The target is a MazG-like nucleotide pyrophosphohydrolase from Caudoviricetes.

Target sequence: MNTNEHLLLDIENTANTLRNYLEEAERNAKRTLEAMSAGKYINTTGFGALGHQLPFDLAVTTERLAGLVKMAQLAGLTEEQIQTAYENGAIGMSARFERDRRAAEEA

Starting nanobody, numbered sequentially along the chain: QVQLVESGGGLVQPRGSLRLSCAASGFTILIYRMSWYRQAPGKEREMVSTISPLLGSTNYSDSVKGRFTISRDNAKNTVYLHMNSLKPEDTAVYYCNAEFGGFSPWGQGTQVTVSS

All structures here are computed, and every change in binding reflects how a model rates the predicted interface, not a measurement.

## Round 1: L54F and G101P

The nanobody receives L54F in CDR2 and G101P in CDR3. The starting design has no reliable pose, so neither old residue has known contacts. The pair is a large predicted gain and becomes the running best. F54 lies against the target's L65, A66, V69 and Y86, while P101 rests on target A90 and I91 and hydrogen-bonds through its backbone to R19. Both rings plausibly suit these nonpolar surfaces, though their contributions cannot be separated.

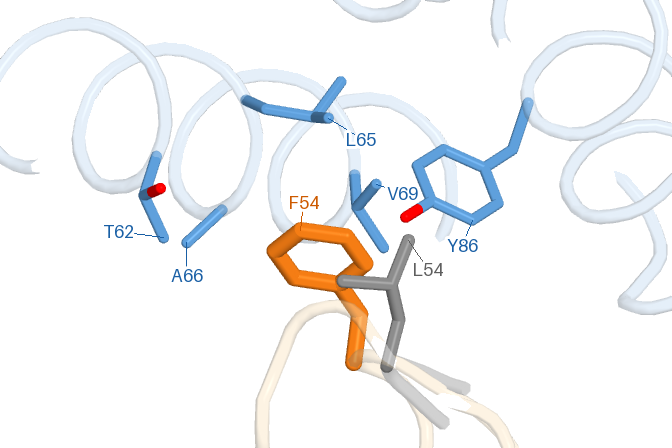
L54F beside target L65, A66, V69 and Y86, with the old side chain gray, the new one orange and target residues blue. Only one of the repeated predictions is pictured each time, with dashes for its possible hydrogen bonds; the text follows the consensus of the predictions, so the two can differ.

## Round 2: R33Y and F54L

R33Y changes a CDR1 arginine that grazes target Q83 and E87, and F54L returns leucine to the patch around target V69. The variant ranks far worse, with no dependable pose. Losing a positive charge near E87 or shrinking the side chain at 54 could each be responsible.

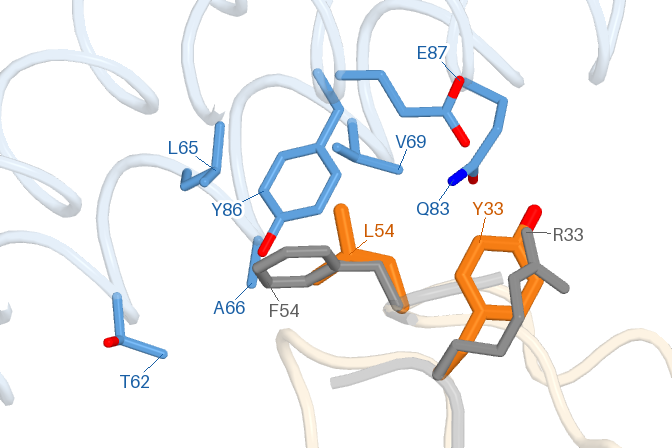
R33Y and F54L overlaid on the earlier pose, near target L65, V69, Q83, Y86 and E87.

## Round 3: L30S

L30, in CDR1, only brushes target T62. Replacing it with serine is predicted to diminish binding sharply, and the model no longer settles on a pose. So faint a contact hardly explains this; perhaps the leucine supports the loop's shape.

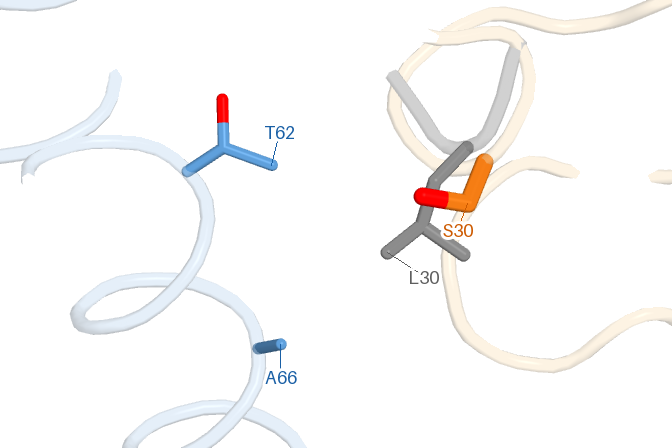
L30S overlaid on the earlier pose, near target T62 and A66.

## Round 4: L30G

L30G removes the same side chain from beside target T62 altogether. The result is a large predicted loss. The nanobody docks differently, and G30 makes no consistent contact. Together with serine, this suggests that the position needs bulk.

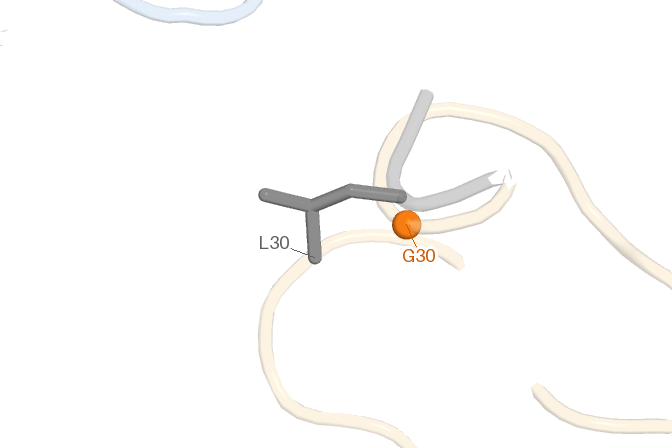
L30G with the old binder overlaid on the new pose, and no target residue close enough to draw.

## Round 5: F27Y

F27Y adds a hydroxyl to a CDR1 ring that has no stable contact with the target. This is predicted to boost binding, and Y27 joins the running best. The tyrosine sits against target L22 and L58, hydrogen-bonding to T62 and the backbone of L58. The hydroxyl likely fixes the ring in place by reaching polar partners that phenylalanine cannot use.

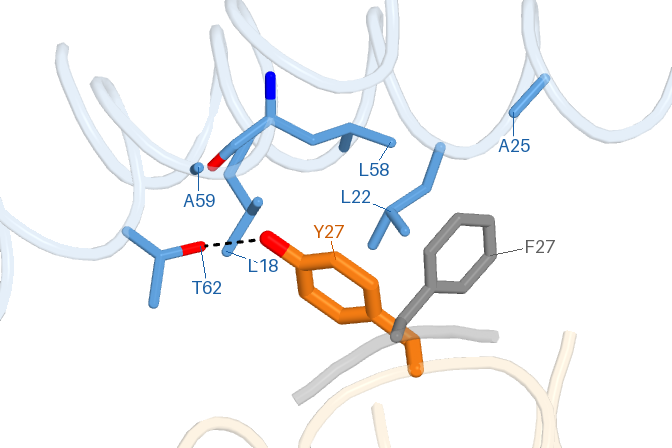
F27Y among target L18, L22, L58, A59 and T62.

## Round 6: L30Y and F103R

L30Y replaces the leucine skimming target T62, and F103R replaces a CDR3 residue with no lasting target contact. The variant is a poorer predicted binder. Y30 reaches target A66 and R103 forms a salt bridge with target E26, but the nanobody's P101 loses its backbone hydrogen bond to R19. That loss may outweigh the new contacts.

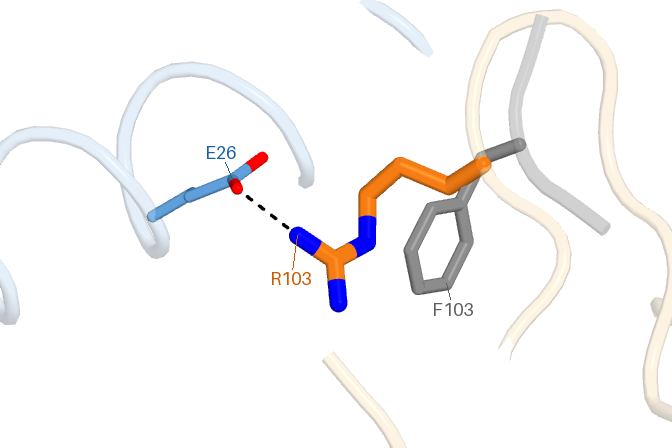
F103R beside target E26.

## Round 7: L30Y

L30Y is now made alone, again at the leucine near target T62. It is predicted to be harmless but no improvement, so L30 stays. Y30 again meets target A66, and its tolerance fits a need for bulk here. The previous loss therefore seems to come from R103, alone or in combination with Y30.

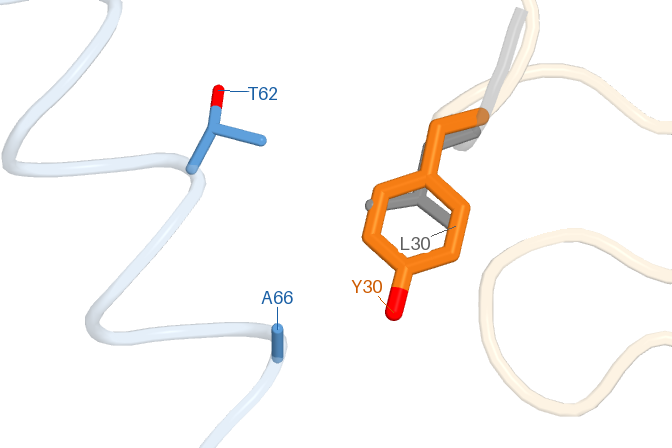
L30Y beside target T62 and A66.

## Round 8: F54W and P101L

F54W enlarges the ring on target L65, A66, V69 and Y86, while P101L replaces the proline that contacts target R19, A90 and I91. Together they are predicted to be very harmful. W54 keeps the patch and adds T62, and the nanobody's F100 gains target Y86. L101, however, merely leans on R19, without the hydrogen bond or the A90 and I91 contacts. A disturbed CDR3 is a plausible cause, though the tryptophan may also be too large.

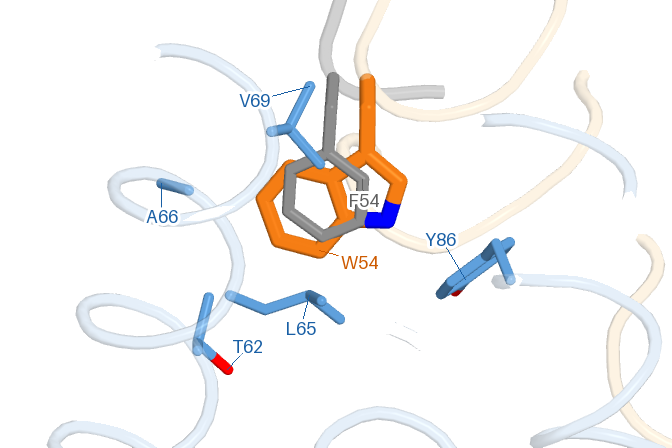
F54W against target T62, L65, A66, V69 and Y86.

## Round 9: F54L and P101G

F54L and P101G restore the starting residues at the target's V69 patch and beside its R19, A90 and I91. Predicted binding is essentially unchanged, and the running best stands. L54 covers the same residues as phenylalanine. G101 keeps the R19 bond but gives up A90 and I91, while neighboring F100 gains target L18 and Y86. This variant differs from the start only by Y27, so that tyrosine is evidently enough to establish the modelled pose.

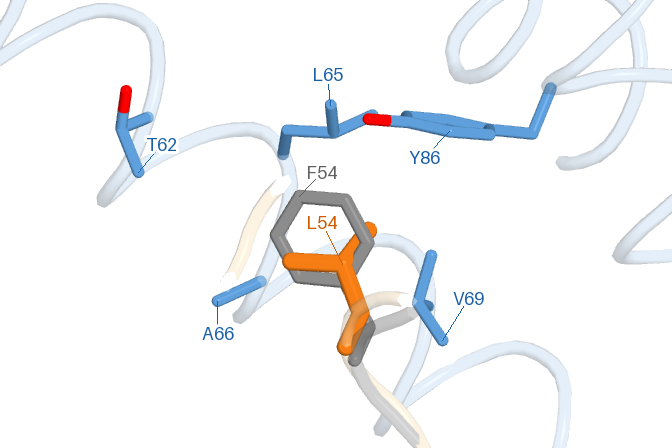
F54L against target T62, L65, A66, V69 and Y86.

## Round 10: Y27P and P101R

Y27P replaces the tyrosine engaging target L22, L58 and T62, and P101R replaces the proline on target R19, A90 and I91. The design ranks much worse. P27 retains only L22, and R101 touches A90 and I91 without bonding to R19. The nanobody's F54 and F100 pick up extra packing, which probably cannot make up for the hydrogen bonds lost in both loops.

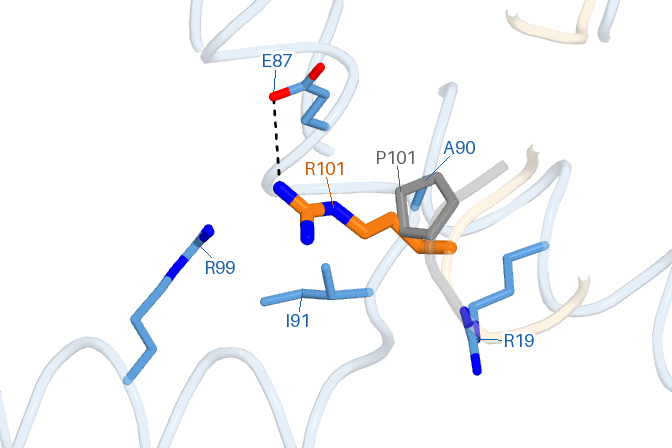
P101R near target R19, E87, A90 and I91.

## Round 11: P101G and F103R

P101G removes the ring resting on target A90 and I91 beside R19, and F103R replaces the phenylalanine that makes no steady contact. This is a better predicted binder, and both replacements enter the running best. R103 pairs with target E26, and this time the backbone bond from 101 to R19 survives. The nanobody's F100 gains target L18 and Y86, although its L55 leaves E79 and I82. Glycine's flexibility may let CDR3 accommodate the arginine in a way that proline did not.

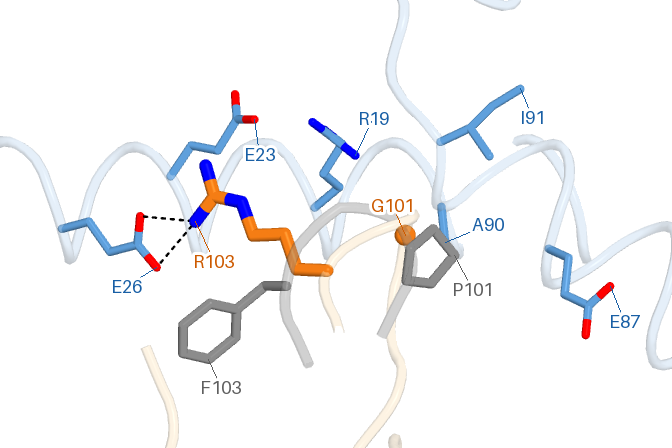
P101G and F103R near target R19, E23, E26, A90 and I91.

## Round 12: R103N

R103N puts a short, neutral side chain in place of the arginine paired with target E26. The ranking barely moves, and R103 is kept. N103 has no persistent contact, so the salt bridge appears dispensable. The preceding gain may owe more to having a polar residue here alongside G101.

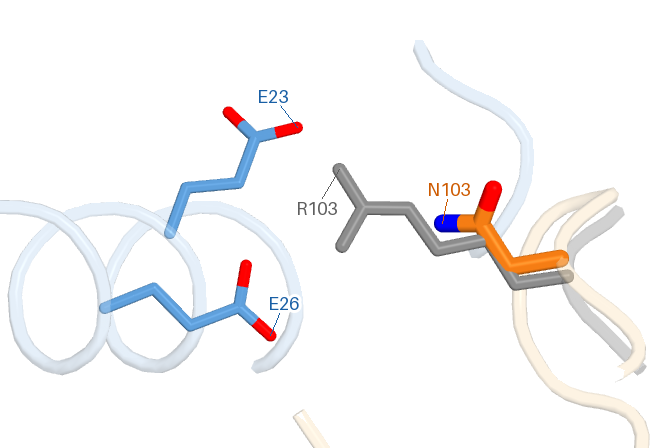
R103N near target E23 and E26.

## Round 13: P53W and S57K

In CDR2, P53W replaces a proline lying on target Y86, and S57K replaces a serine hydrogen-bonded to target E79. The predicted loss is large, and no trustworthy pose remains. Lysine might seem suited to a glutamate, but either larger side chain could crowd this loop, and removing proline may change its turn.

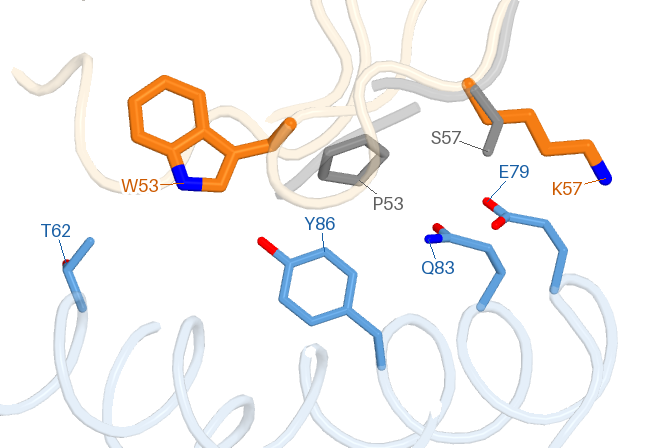
P53W and S57K overlaid on the earlier pose, near target T62, E79, Q83 and Y86.

## Round 14: Y27H and F100W

Y27H alters the tyrosine on target L22, L58 and T62. F100W enlarges the CDR3 ring that spans target L18, R19, L22, Y86 and A90. The pair is predicted to diminish binding. H27 keeps the leucine contacts but neither hydrogen bond, probably because it is too short. W100 gains a hydrogen bond to Y86 but loses L18, so either replacement could contribute.

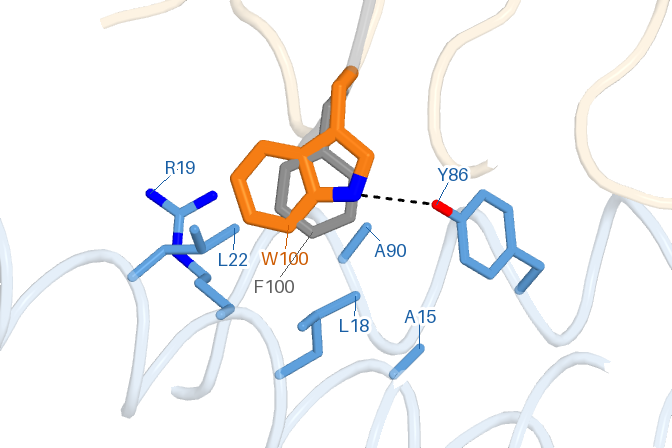
F100W among target A15, L18, R19, L22, Y86 and A90.

## Round 15: P53H and L55Y

P53H changes the proline on target Y86, and L55Y changes the CDR2 leucine on target V69 and Q73. This variant ranks worse. H53 keeps Y86 and adds Q83, while the nanobody's R33 loses its hydrogen bond to Q83. Y55 contacts Q73 and E79 but leaves V69. The bigger rings seem to trade a snug nonpolar fit for less useful polar neighbors.

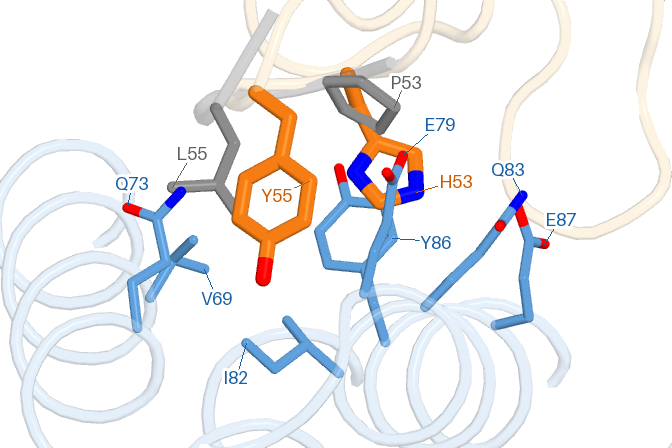
P53H and L55Y near target V69, Q73, E79, Q83 and Y86.

## Round 16: L55F and F100G

L55F places a ring where leucine meets target V69 and Q73, and F100G strips away the side chain reaching target L18, R19, L22, Y86 and A90. Predicted binding falls steeply, and the pose becomes uncertain. Emptying so broad a contact at 100 is the likelier cause, although F55 is not tested alone.

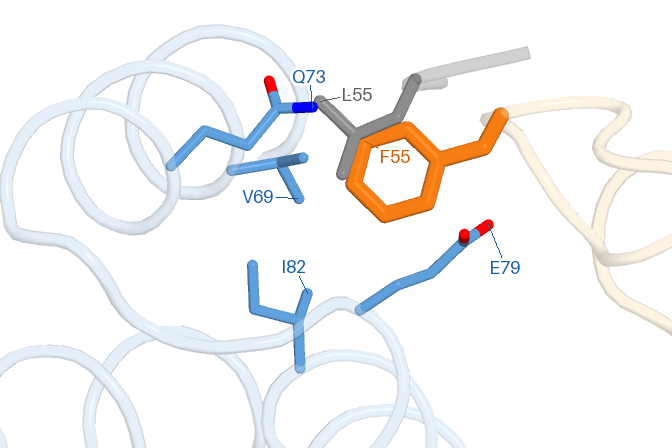
L55F near target V69, Q73, E79 and I82.

## Round 17: R33Y and L55R

R33Y replaces the arginine now hydrogen-bonded to target Q83, and L55R puts a charge where leucine touches target V69 and Q73. The variant is a far poorer predicted binder and has no reliable pose. Arginine may sit badly against valine, but R33Y also accompanied the collapse in round 2, so both are suspect.

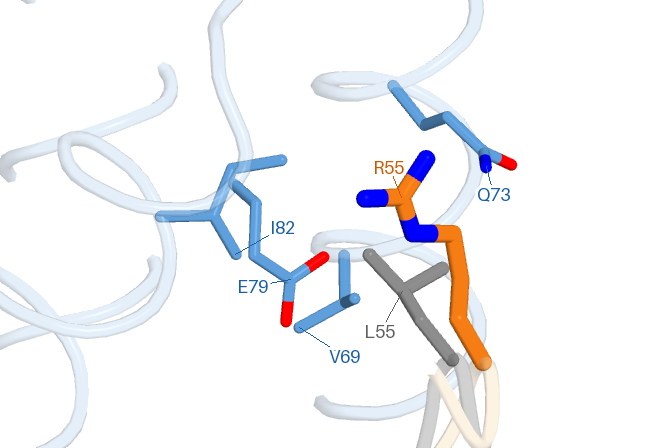
L55R overlaid on the earlier pose, near target V69, Q73, E79 and I82.

## Round 18: I31M and R103Y

I31M lengthens a CDR1 residue that touches target L18 and bonds through its backbone to target Y86. R103Y replaces the partner of target E26. The combination is predicted to be harmful. M31 keeps its contacts and adds L22, while Y103 finds no steady partner. The nanobody's L55 regains E79 and I82, but its Y27 loses both hydrogen bonds and its S52 loses the one to E79. Methionine may nudge Y27 aside at L22, or an aromatic residue may be unwelcome at 103.

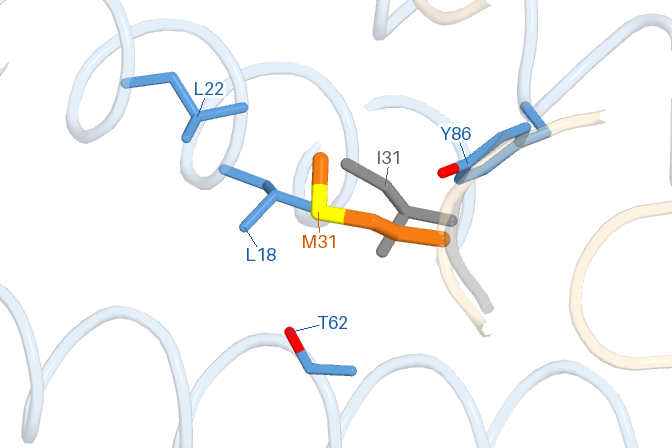
I31M among target L18, L22, T62 and Y86.

## Round 19: S52E

S52E replaces a CDR2 serine hydrogen-bonded to target E79 with an acid. The prediction is about level, and S52 stays. E52 only grazes target Q83, and the nanobody's R33 no longer bonds to that glutamine. Neither lost hydrogen bond seems essential.

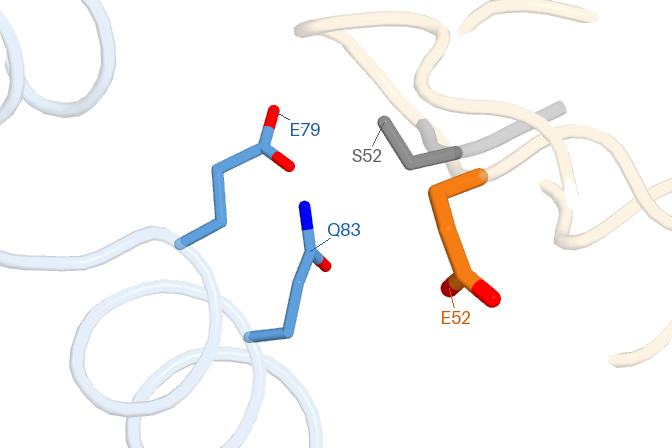
S52E near target E79 and Q83.

## What the target wants

The best design overall comes from round 11. It differs from the start by F27Y, L54F and F103R, ranks far better, and has a confidently modelled interface.

Final sequence: QVQLVESGGGLVQPRGSLRLSCAASGYTILIYRMSWYRQAPGKEREMVSTISPFLGSTNYSDSVKGRFTISRDNAKNTVYLHMNSLKPEDTAVYYCNAEFGGRSPWGQGTQVTVSS

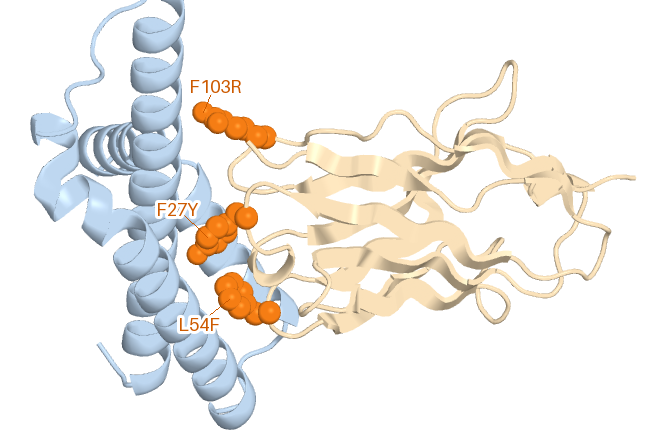
The final complex, with the target pale blue, the nanobody pale orange and side chains that differ from the start as orange spheres.

The predictions favor a binder that covers the nonpolar faces of the target's helices and secures them with well-placed hydrogen bonds. The clearest preference is tyrosine at nanobody position 27, lying on target L22 and L58 and bonding to T62 and the L58 backbone. In CDR3, they favor phenylalanine at 100, across target L18, R19, L22, Y86 and A90, and a residue at 101 that preserves the backbone bond to R19. Glycine there works well with arginine or asparagine at 103, and the salt bridge to target E26 looks optional.

In CDR2, phenylalanine or leucine at 54 suits the target's L65, A66, V69 and Y86, flanked by the nanobody's P53 and L55. Position 30 appears to need bulk, whereas 52 tolerates losing its hydrogen bond.

The predictions argue against serine or glycine at 30. With less certainty, since these replacements came in pairs, they also disfavor larger side chains at 53, 55 and 57, leucine or arginine at 101, and changes to Y27, I31, R33 or F100. Added contacts generally do not help when they cost the hydrogen bonds at 27 or 101.